User: Which surface of the rRNA pseudouridine synthase from Thermotogales does this nanobody cover?

Target sequence: MRLDKFLSDVTGRSRRESREIIRSGRLRVNGIIVKLPSYSVSTEDDISLDGRKLIWRKFTYIKMFKPAGYVSSKREKNLPTIYDLLDHPLKWKLSIAGRLDRDVEGLVILTNDGDLIHKIISPKHRIMKVYDVWMEDELPAESLKMMKRGFKLKDGYTILPVEILELEEKKVRIGLFEGKYHLIKRIFHSLNVRISKIRRIAIGNLKLDEWMKPGDWLEMDELEELIR

Starting nanobody: QVQLQESGGGLVQPGGSLRLSCAASGSLFDLAFVGWYRQDPGKGRELVALIDANGRLVYAGSVKGRFTISRDNAKNTVYLEMSSLKPEDTAVYYCNAHQANFYGPSKEFWGQGTQVTVSS

In silico complex, binder last:
Amino acid sequence: MRLDKFLSDVTGRSRRESREIIRSGRLRVNGIIVKLPSYSVSTEDDISLDGRKLIWRKFTYIKMFKPAGYVSSKREKNLPTIYDLLDHPLKWKLSIAGRLDRDVEGLVILTNDGDLIHKIISPKHRIMKVYDVWMEDELPAESLKMMKRGFKLKDGYTILPVEILELEEKKVRIGLFEGKYHLIKRIFHSLNVRISKIRRIAIGNLKLDEWMKPGDWLEMDELEELIR
Amino acid sequence: QVQLQESGGGLVQPGGSLRLSCAASGSLFDLAFVGWYRQDPGKGRELVALIDANGRLVYAGSVKGRFTISRDNAKNTVYLEMSSLKPEDTAVYYCNAHQANFYGPSKEFWGQGTQVTVSS
């Protein structure tokens, strides 16, 4: 591939900006300064910009702990977004897989891998999403039974059985295969159970790391085997 | 009920500084966000700066490095220190607070706004 395309793909800069950077002598290929934008390179070449090694990847995968109050949107002038938290050269080329409501916190994925986004979002792939839900009071035994069986919500929607993974005095961990609008809020409203916090902690086998705090993010290598 | 009152707006020359204050009549600790928005005539409000529930600071790109948001919990007050002011910063500045609500619509609290004018 051309060196200008390589630099554009890795840094998120335009091809024009990439050519200007190359012509200025800031790129080394296998230890040699290269000023030719059309110079042919491969992913096996040792390429650096200002002494920093560049690694080409077809796809970028970001795991983020979305804080409550941020919208899952690429650009918003009148609301804070998860993109305001991301300091990554390719951030504007990434899309959100598994949006969370503004006041729901937890695991989101940002990527340019459209097939992965489709797998996460599409209900036919049945990727479980795991949530912690904090309640103001103990979950009544009858409410727990209704969740395990599935039931008709106050709005008329009938939910599938909810996987109950852990139960504490004022916190329940649940697994859902559905991504319907405000579904967790609608479930607990229909049970007349007051909740104070919702956190998505996993998408399939991909989990928030124990060290992560709201607002933290990291770049991962490959996700597809982890989301099952 | 939380009520917000802004102060500190006014007329300033380019390159000047202002400090905006937003006093809250109720406790701020139940609020997910507190921050500042601004509105040009004929346009929607846009985010300027905020402090989230975890103390993280967020700034609009156009003000980063020139504006500083801070919070004094003892006084229930949020500040916006504005420096190196430009004519483009001319707007009505609004204090905002956001409170999550899982029983109904989330609550937004807005001040009345304070005018900042940066004259050429």

Expert: It covers a patch assembled from several stretches of the target: the loop around Tyr70, the segment from Asn78 to Leu85, the charged pair Arg102 and Asp103, the run from Arg194 to Ile198, and Pro214 with Gly215. All three binder CDRs and some framework take part. Numbering is sequential along each chain, with no antibody scheme. Every structure and effect described here is computed by a model, not measured.

User: The first step is F33V/A100K, in CDR1 and CDR3. What happens?

Expert: Predicted binding is greatly reduced, and the starting sequence remains the working design. Binder Phe33 rests against target Gly69, Tyr70 and Pro80, and Ala100 against Asp103. The variant has no reliable pose. Valine may fill too little space, or lysine may need too much.

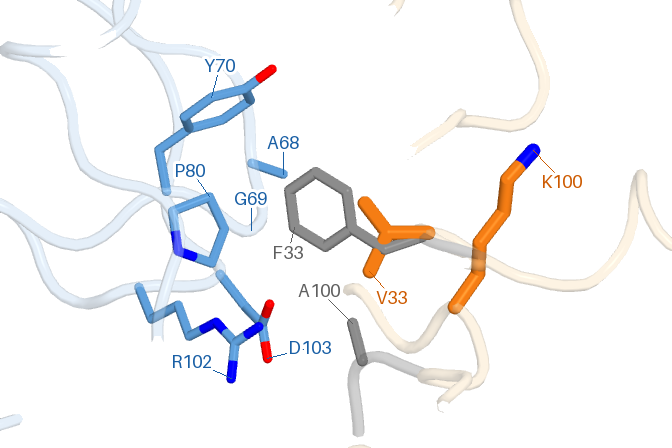
F33V/A100K overlaid near target Tyr70, Pro80 and Asp103, with old side chains gray, new ones orange and target residues blue. The close-ups each come from a single predicted structure, whose polar contacts are dashed; the text follows the consensus of the predictions, so the two can differ.

User: What about H98E/A100K, both in CDR3?

Expert: This is predicted to be strongly deleterious, and the model cannot settle on a complex. Binder His98 hydrogen-bonds to target Arg102 and Asp103. Glutamate might suit the arginine but repel the aspartate. A100K is common to both steps so far, which makes it suspect without isolating it.

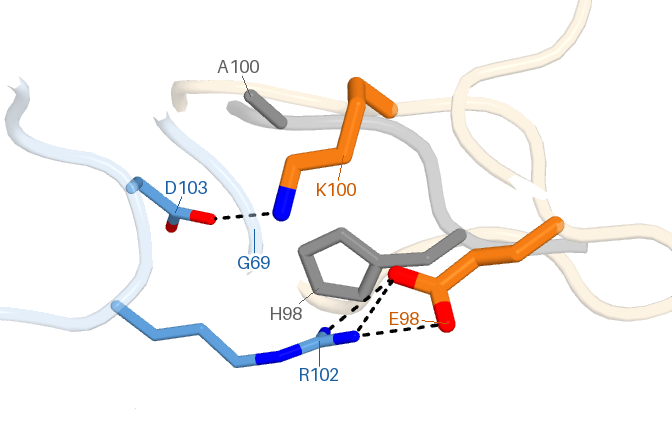
H98E/A100K beside target Gly69, Arg102 and Asp103.

User: And N54G/G104M, in CDR2 and CDR3?

Expert: Predicted binding is sharply reduced, with no dependable pose. Glycine removes the side chain that binder Asn54 lays against target Pro214. Binder Gly104 has no steady contact, but glycine permits backbone shapes that methionine resists, so CDR3 may be disturbed too.

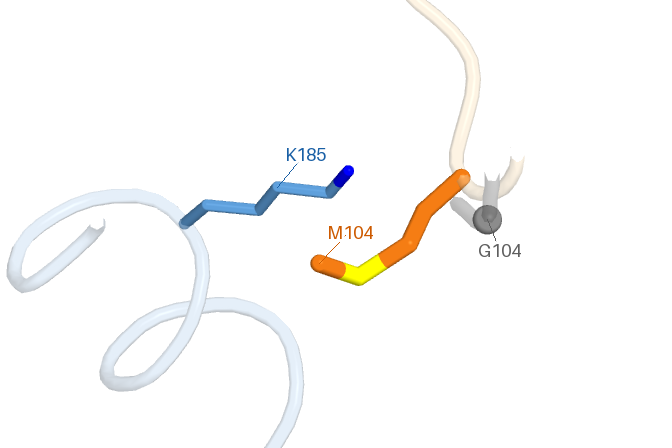
G104M overlaid near target Lys185.

User: How does F33A/H98G fare?

Expert: The pair is predicted to be highly deleterious. Binder Phe33 no longer covers the target's Tyr70 patch, and the His98 bonds to target Arg102 and Asp103 are gone. The nanobody adopts another pose, with Ala33 against target Trp211 and Gly98 just grazing it. Removing two rings probably leaves too little to hold the original arrangement.

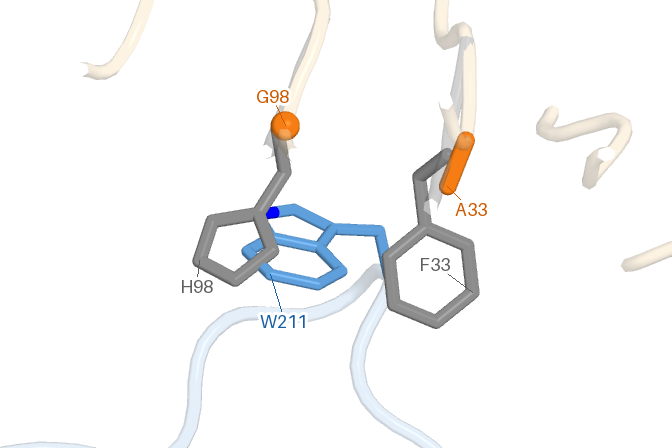
F33A/H98G in an overlay with target Trp211.

User: Next is F33I/R56Y, in CDR1 and CDR2.

Expert: Predicted binding is improved, and this becomes the working design. Binder Ile33 keeps the contacts with target Gly69, Tyr70 and Pro80, so an aromatic ring is not required there. Tyr56 still touches target Leu85, but gives up arginine's contact with Gly215 and its hydrogen bond to the Pro214 backbone.

Elsewhere, binder Ala32 meets target Ala68, and the backbones of framework Arg45 and Leu47 hydrogen-bond to target Asn78. The nanobody may be seating more closely, though neither substitution can be credited alone.

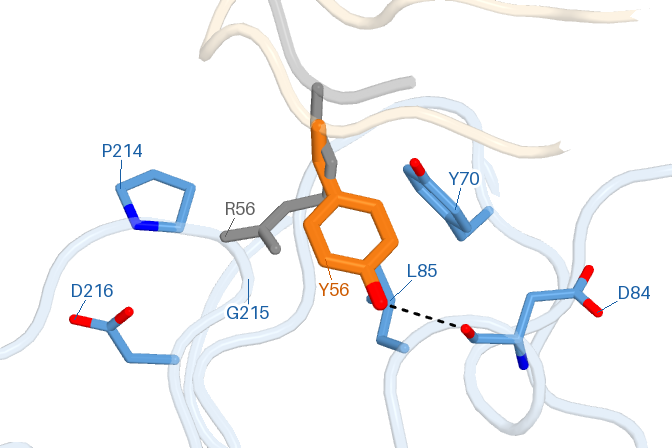
R56Y among target Leu85, Pro214, Gly215 and Asp216.

User: What does N54L/F102E do, in CDR2 and CDR3?

Expert: It is predicted to be severely deleterious. Binder Phe102 lies against target Asp103, Lys185 and Ile195 through Ile198. In the variant the pose changes: Glu102 ends up by target Gly179, while Leu54 leaves Pro214 for much of the site phenylalanine has vacated. That exchange suggests the site prefers a hydrophobic group to a carboxylate.

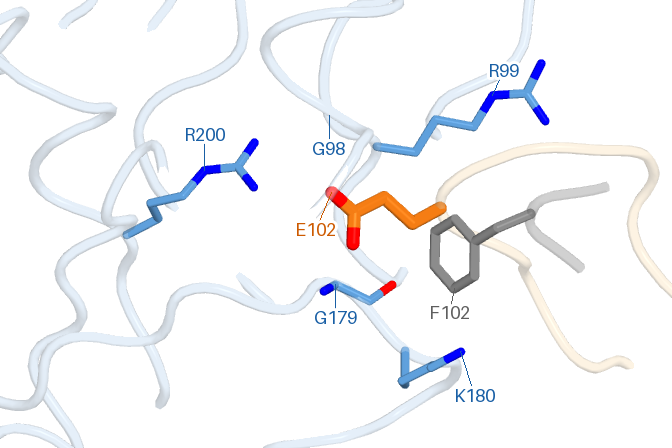
F102E in an overlay with target Arg99, Gly179, Lys180 and Arg200.

User: And L50I/E108Q, also in CDR2 and CDR3?

Expert: Predicted binding is reduced. Binder Ile50 touches target Pro80 as leucine does, but uncharged Gln108 only brushes target Arg102, where glutamate forms a salt bridge. The two framework backbone bonds to target Asn78 also disappear. Either the lost charge or a shift caused by isoleucine's branching could be responsible.

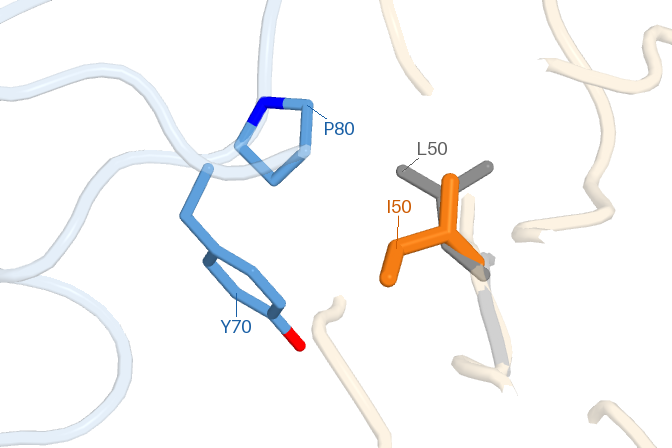
L50I beside target Tyr70 and Pro80.

User: What follows from A32H/D52I, in CDR1 and CDR2?

Expert: A large reduction in predicted binding, with no trustworthy pose. Binder Ala32 sits against target Ala68, where histidine may not fit. Binder Asp52 both touches and hydrogen-bonds to target Tyr70, and isoleucine's side chain cannot make that bond.

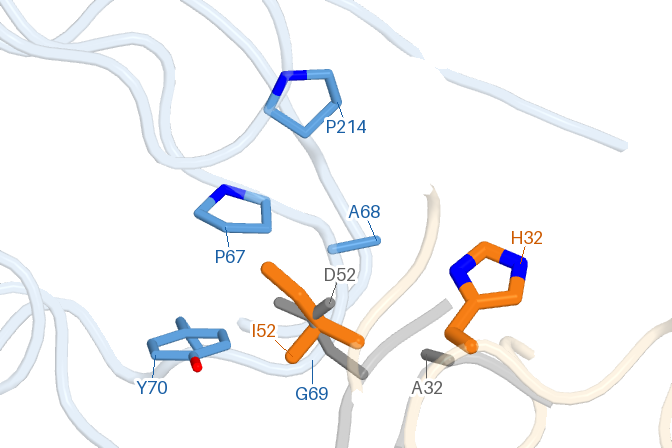
A32H/D52I near target Ala68, Gly69 and Tyr70.

User: How about D52E/Y103F, in CDR2 and CDR3?

Expert: Although chemically conservative, these are predicted to be strongly deleterious, and the pose becomes uncertain. Glutamate keeps binder Asp52's charge but may overshoot target Tyr70. Binder Tyr103 rests on target Arg194 and hydrogen-bonds to the Ile195 backbone; phenylalanine keeps its ring but lacks its hydroxyl. Which change matters more is unresolved.

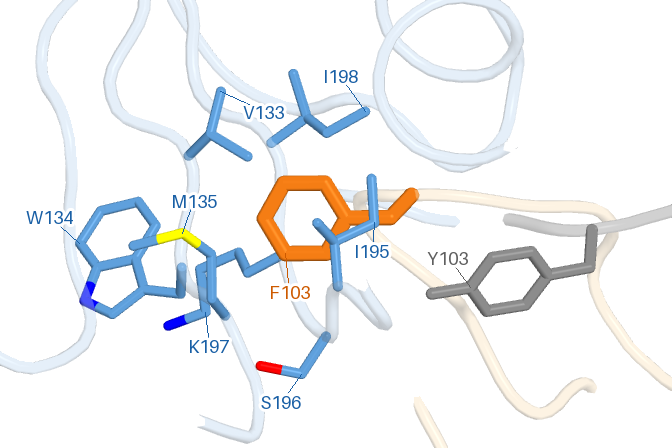
Y103F overlaid near target Met135 and Ile195 through Ile198.

User: What about L31F/Y56R, in CDR1 and CDR2?

Expert: This step is predicted to be beneficial and is carried forward as the working design. Restored binder Arg56 keeps target Leu85, regains Gly215 and the Pro214 backbone bond, and now forms a salt bridge with Asp216. A long side chain with a positive tip suits a hydrophobic spot beside an acid.

Binder position 31 has no steady target contact as leucine or phenylalanine. Arginine is thus the more visible explanation, but Phe31 could act indirectly.

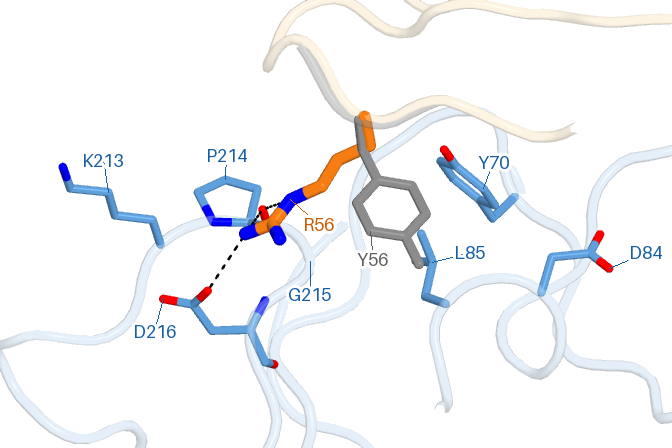
Y56R with target Leu85, Pro214, Gly215 and Asp216.

User: What is the effect of D52W/S106Y, in CDR2 and CDR3?

Expert: Predicted binding is much reduced, and no credible complex emerges. Binder Asp52 and Ser106 are small residues that hydrogen-bond to target Tyr70 and Asp103, respectively. Large rings could disrupt those bonds and crowd both sites.

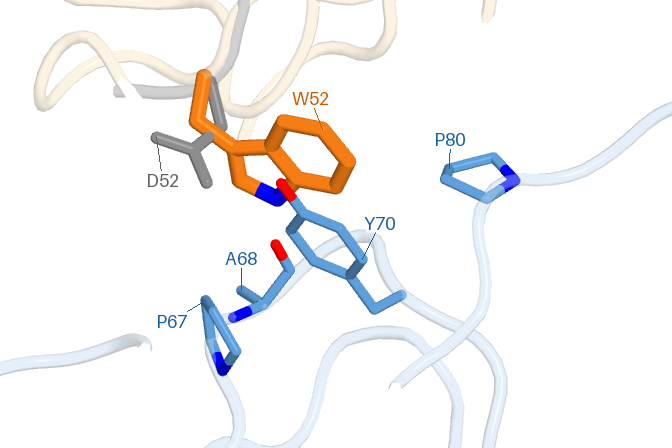
D52W overlaid near target Pro67, Tyr70 and Pro80.

User: And D52L/S106G at the same positions?

Expert: That too is predicted to be strongly deleterious, again without a reliable pose. Both side-chain hydrogen bonds, to target Tyr70 and Asp103, become impossible. Leucine is much nearer aspartate in size than tryptophan is, so bulk alone is an unlikely explanation. Every replacement of binder Asp52 so far accompanies a large predicted loss, though always alongside another substitution.

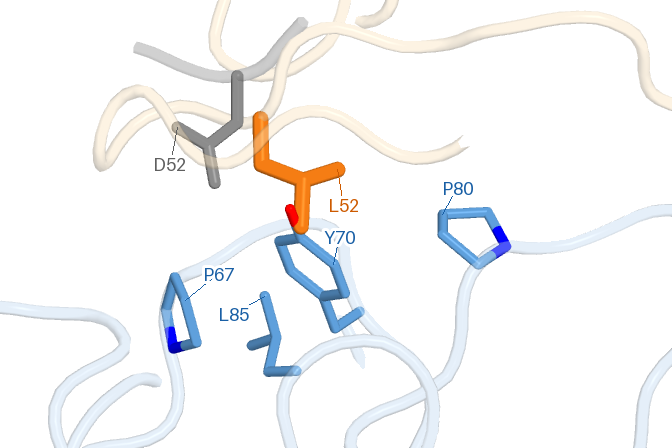
D52L overlaid near target Tyr70, Pro80 and Leu85.

User: How does N54D/F102L compare?

Expert: Predicted binding is greatly reduced. Binder Asp54 still touches target Pro214, and Leu102 keeps phenylalanine's contacts except the one with target Lys185. Binder Ala32 also loses target Ala68. These modest changes do not fully explain so large a drop. Leucine may cover the site less well than a flat ring, or the new negative charge may be unwelcome.

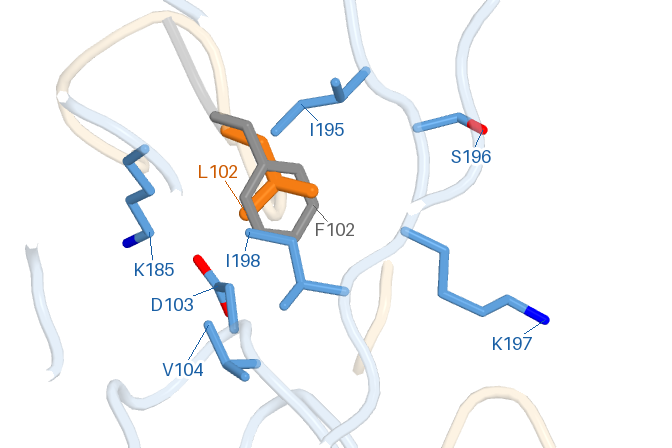
F102L among target Asp103, Lys185 and Ile195 through Ile198.

User: What about Q99Y/N101Y in CDR3?

Expert: The predicted effect is highly deleterious, leaving the pose unresolved. Binder Gln99 and Asn101 only skim target Asp103, with Asn101 also brushing Lys185. Light contact need not mean spare room, and two tyrosines might distort the loop that presents binder Phe102.

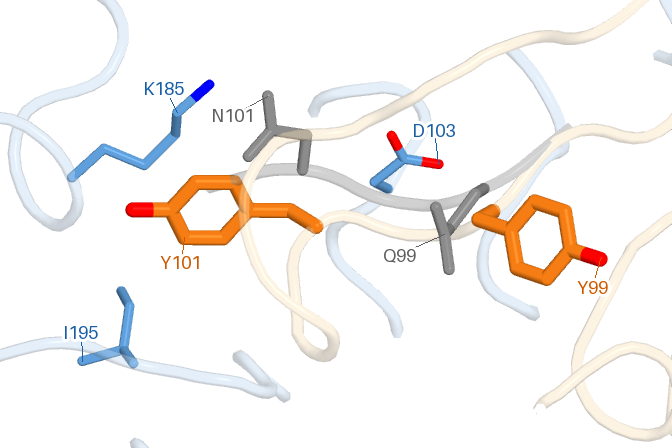
Q99Y/N101Y overlaid near target Asp103, Lys185 and Ile195.

User: And Y103Q/S106R, in the same loop?

Expert: Predicted binding is steeply reduced. Binder Gln103 retains target Arg194 and the Ile195 backbone bond, but loses tyrosine's hydrogen bond to Glu136. Binder Arg106 replaces serine's hydrogen bond to target Asp103 with a salt bridge, yet presses against the like-charged Arg102.

In CDR1, Ala32 loses target Ala68, and Ile33 loses Tyr70 and Pro80. The new salt bridge may come at the price of repulsion and a poorer fit across the interface.

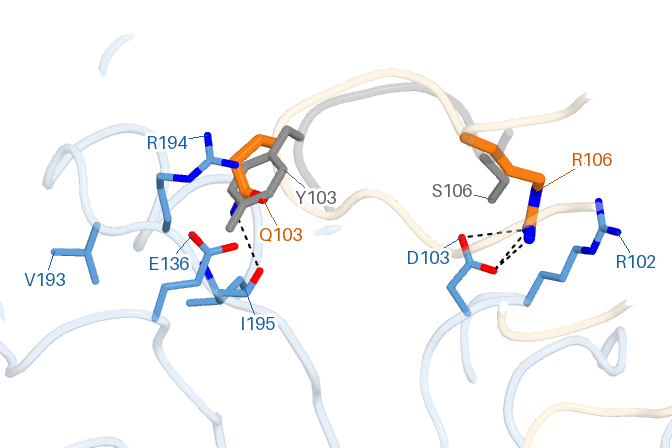
Y103Q/S106R near target Arg102, Asp103, Glu136 and Arg194.

User: What happens with H98Y/S106G in CDR3?

Expert: It is predicted to be beneficial, and becomes the working design. Binder Tyr98 keeps histidine's contacts with target Arg102 and Asp103, including the hydrogen bond to Asp103, and also reaches Gly69. Gly106 gives up serine's bond to Asp103, while the backbone of binder Asn101 gains one.

Three other contacts go: binder Ile33 with target Gly69, Tyr103 with Glu136, and the Glu108 salt bridge with Arg102. The larger ring and a more flexible loop may together fit better, but their shares are unknown. Since Gly106 is tolerated here, D52L is the likelier cause of the loss with D52L/S106G.

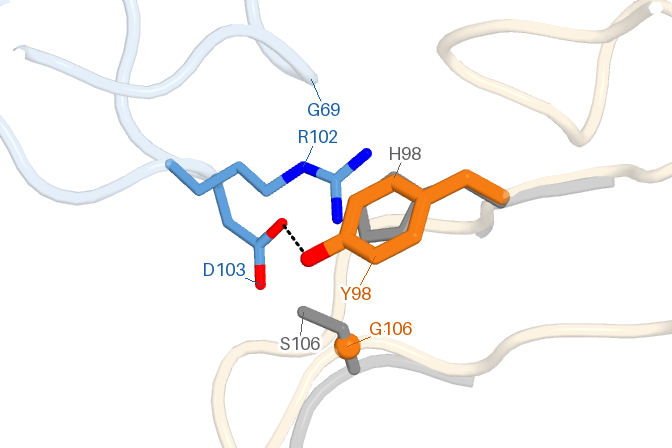
H98Y/S106G beside target Gly69, Arg102 and Asp103.

User: Which design is best overall, and what does this target want?

Expert: The best carries L31F/F33I/H98Y/S106G, with arginine back at position 56. Its predicted binding is greatly improved over the start, and its interface is modelled with confidence.

Final nanobody: QVQLQESGGGLVQPGGSLRLSCAASGSLFDFAIVGWYRQDPGKGRELVALIDANGRLVYAGSVKGRFTISRDNAKNTVYLEMSSLKPEDTAVYYCNAYQANFYGPGKEFWGQGTQVTVSS

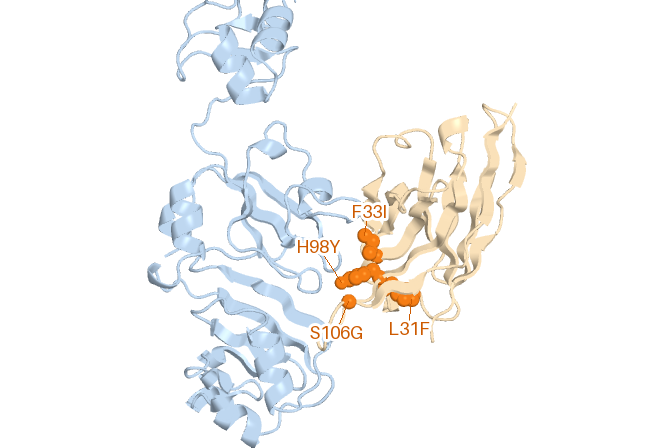
The final complex, with the target pale blue, the binder pale orange and side chains that differ from the start as orange spheres.

Because substitutions come in pairs, preferences at single positions are inferences. Around target Tyr70 and Pro80, the predictions favor hydrophobic cover from binder Ile33, Leu50 and Val58, with Asp52 supplying a short hydrogen-bond partner and a small Ala32 meeting target Ala68. Binder Asn54 rests on target Pro214, Arg56 spans Leu85 to Asp216, and the framework holds Asn78 through Tyr37 and the backbones of Arg45 and Leu47.

In CDR3 they favor aromatic side chains: Tyr98 against target Gly69, Arg102 and Asp103, Phe102 across Lys185 and Ile195 through Ile198, and Tyr103 beside Arg194. Binder positions 100, 104 and 106 appear best kept small.

The predictions argue against replacing binder Asp52 or Phe102, shrinking position 33 to valine or alanine, or adding bulk at 99 and 101. They also disfavor new charges beside target Arg102 and Asp103, where attracting one can mean repelling the other.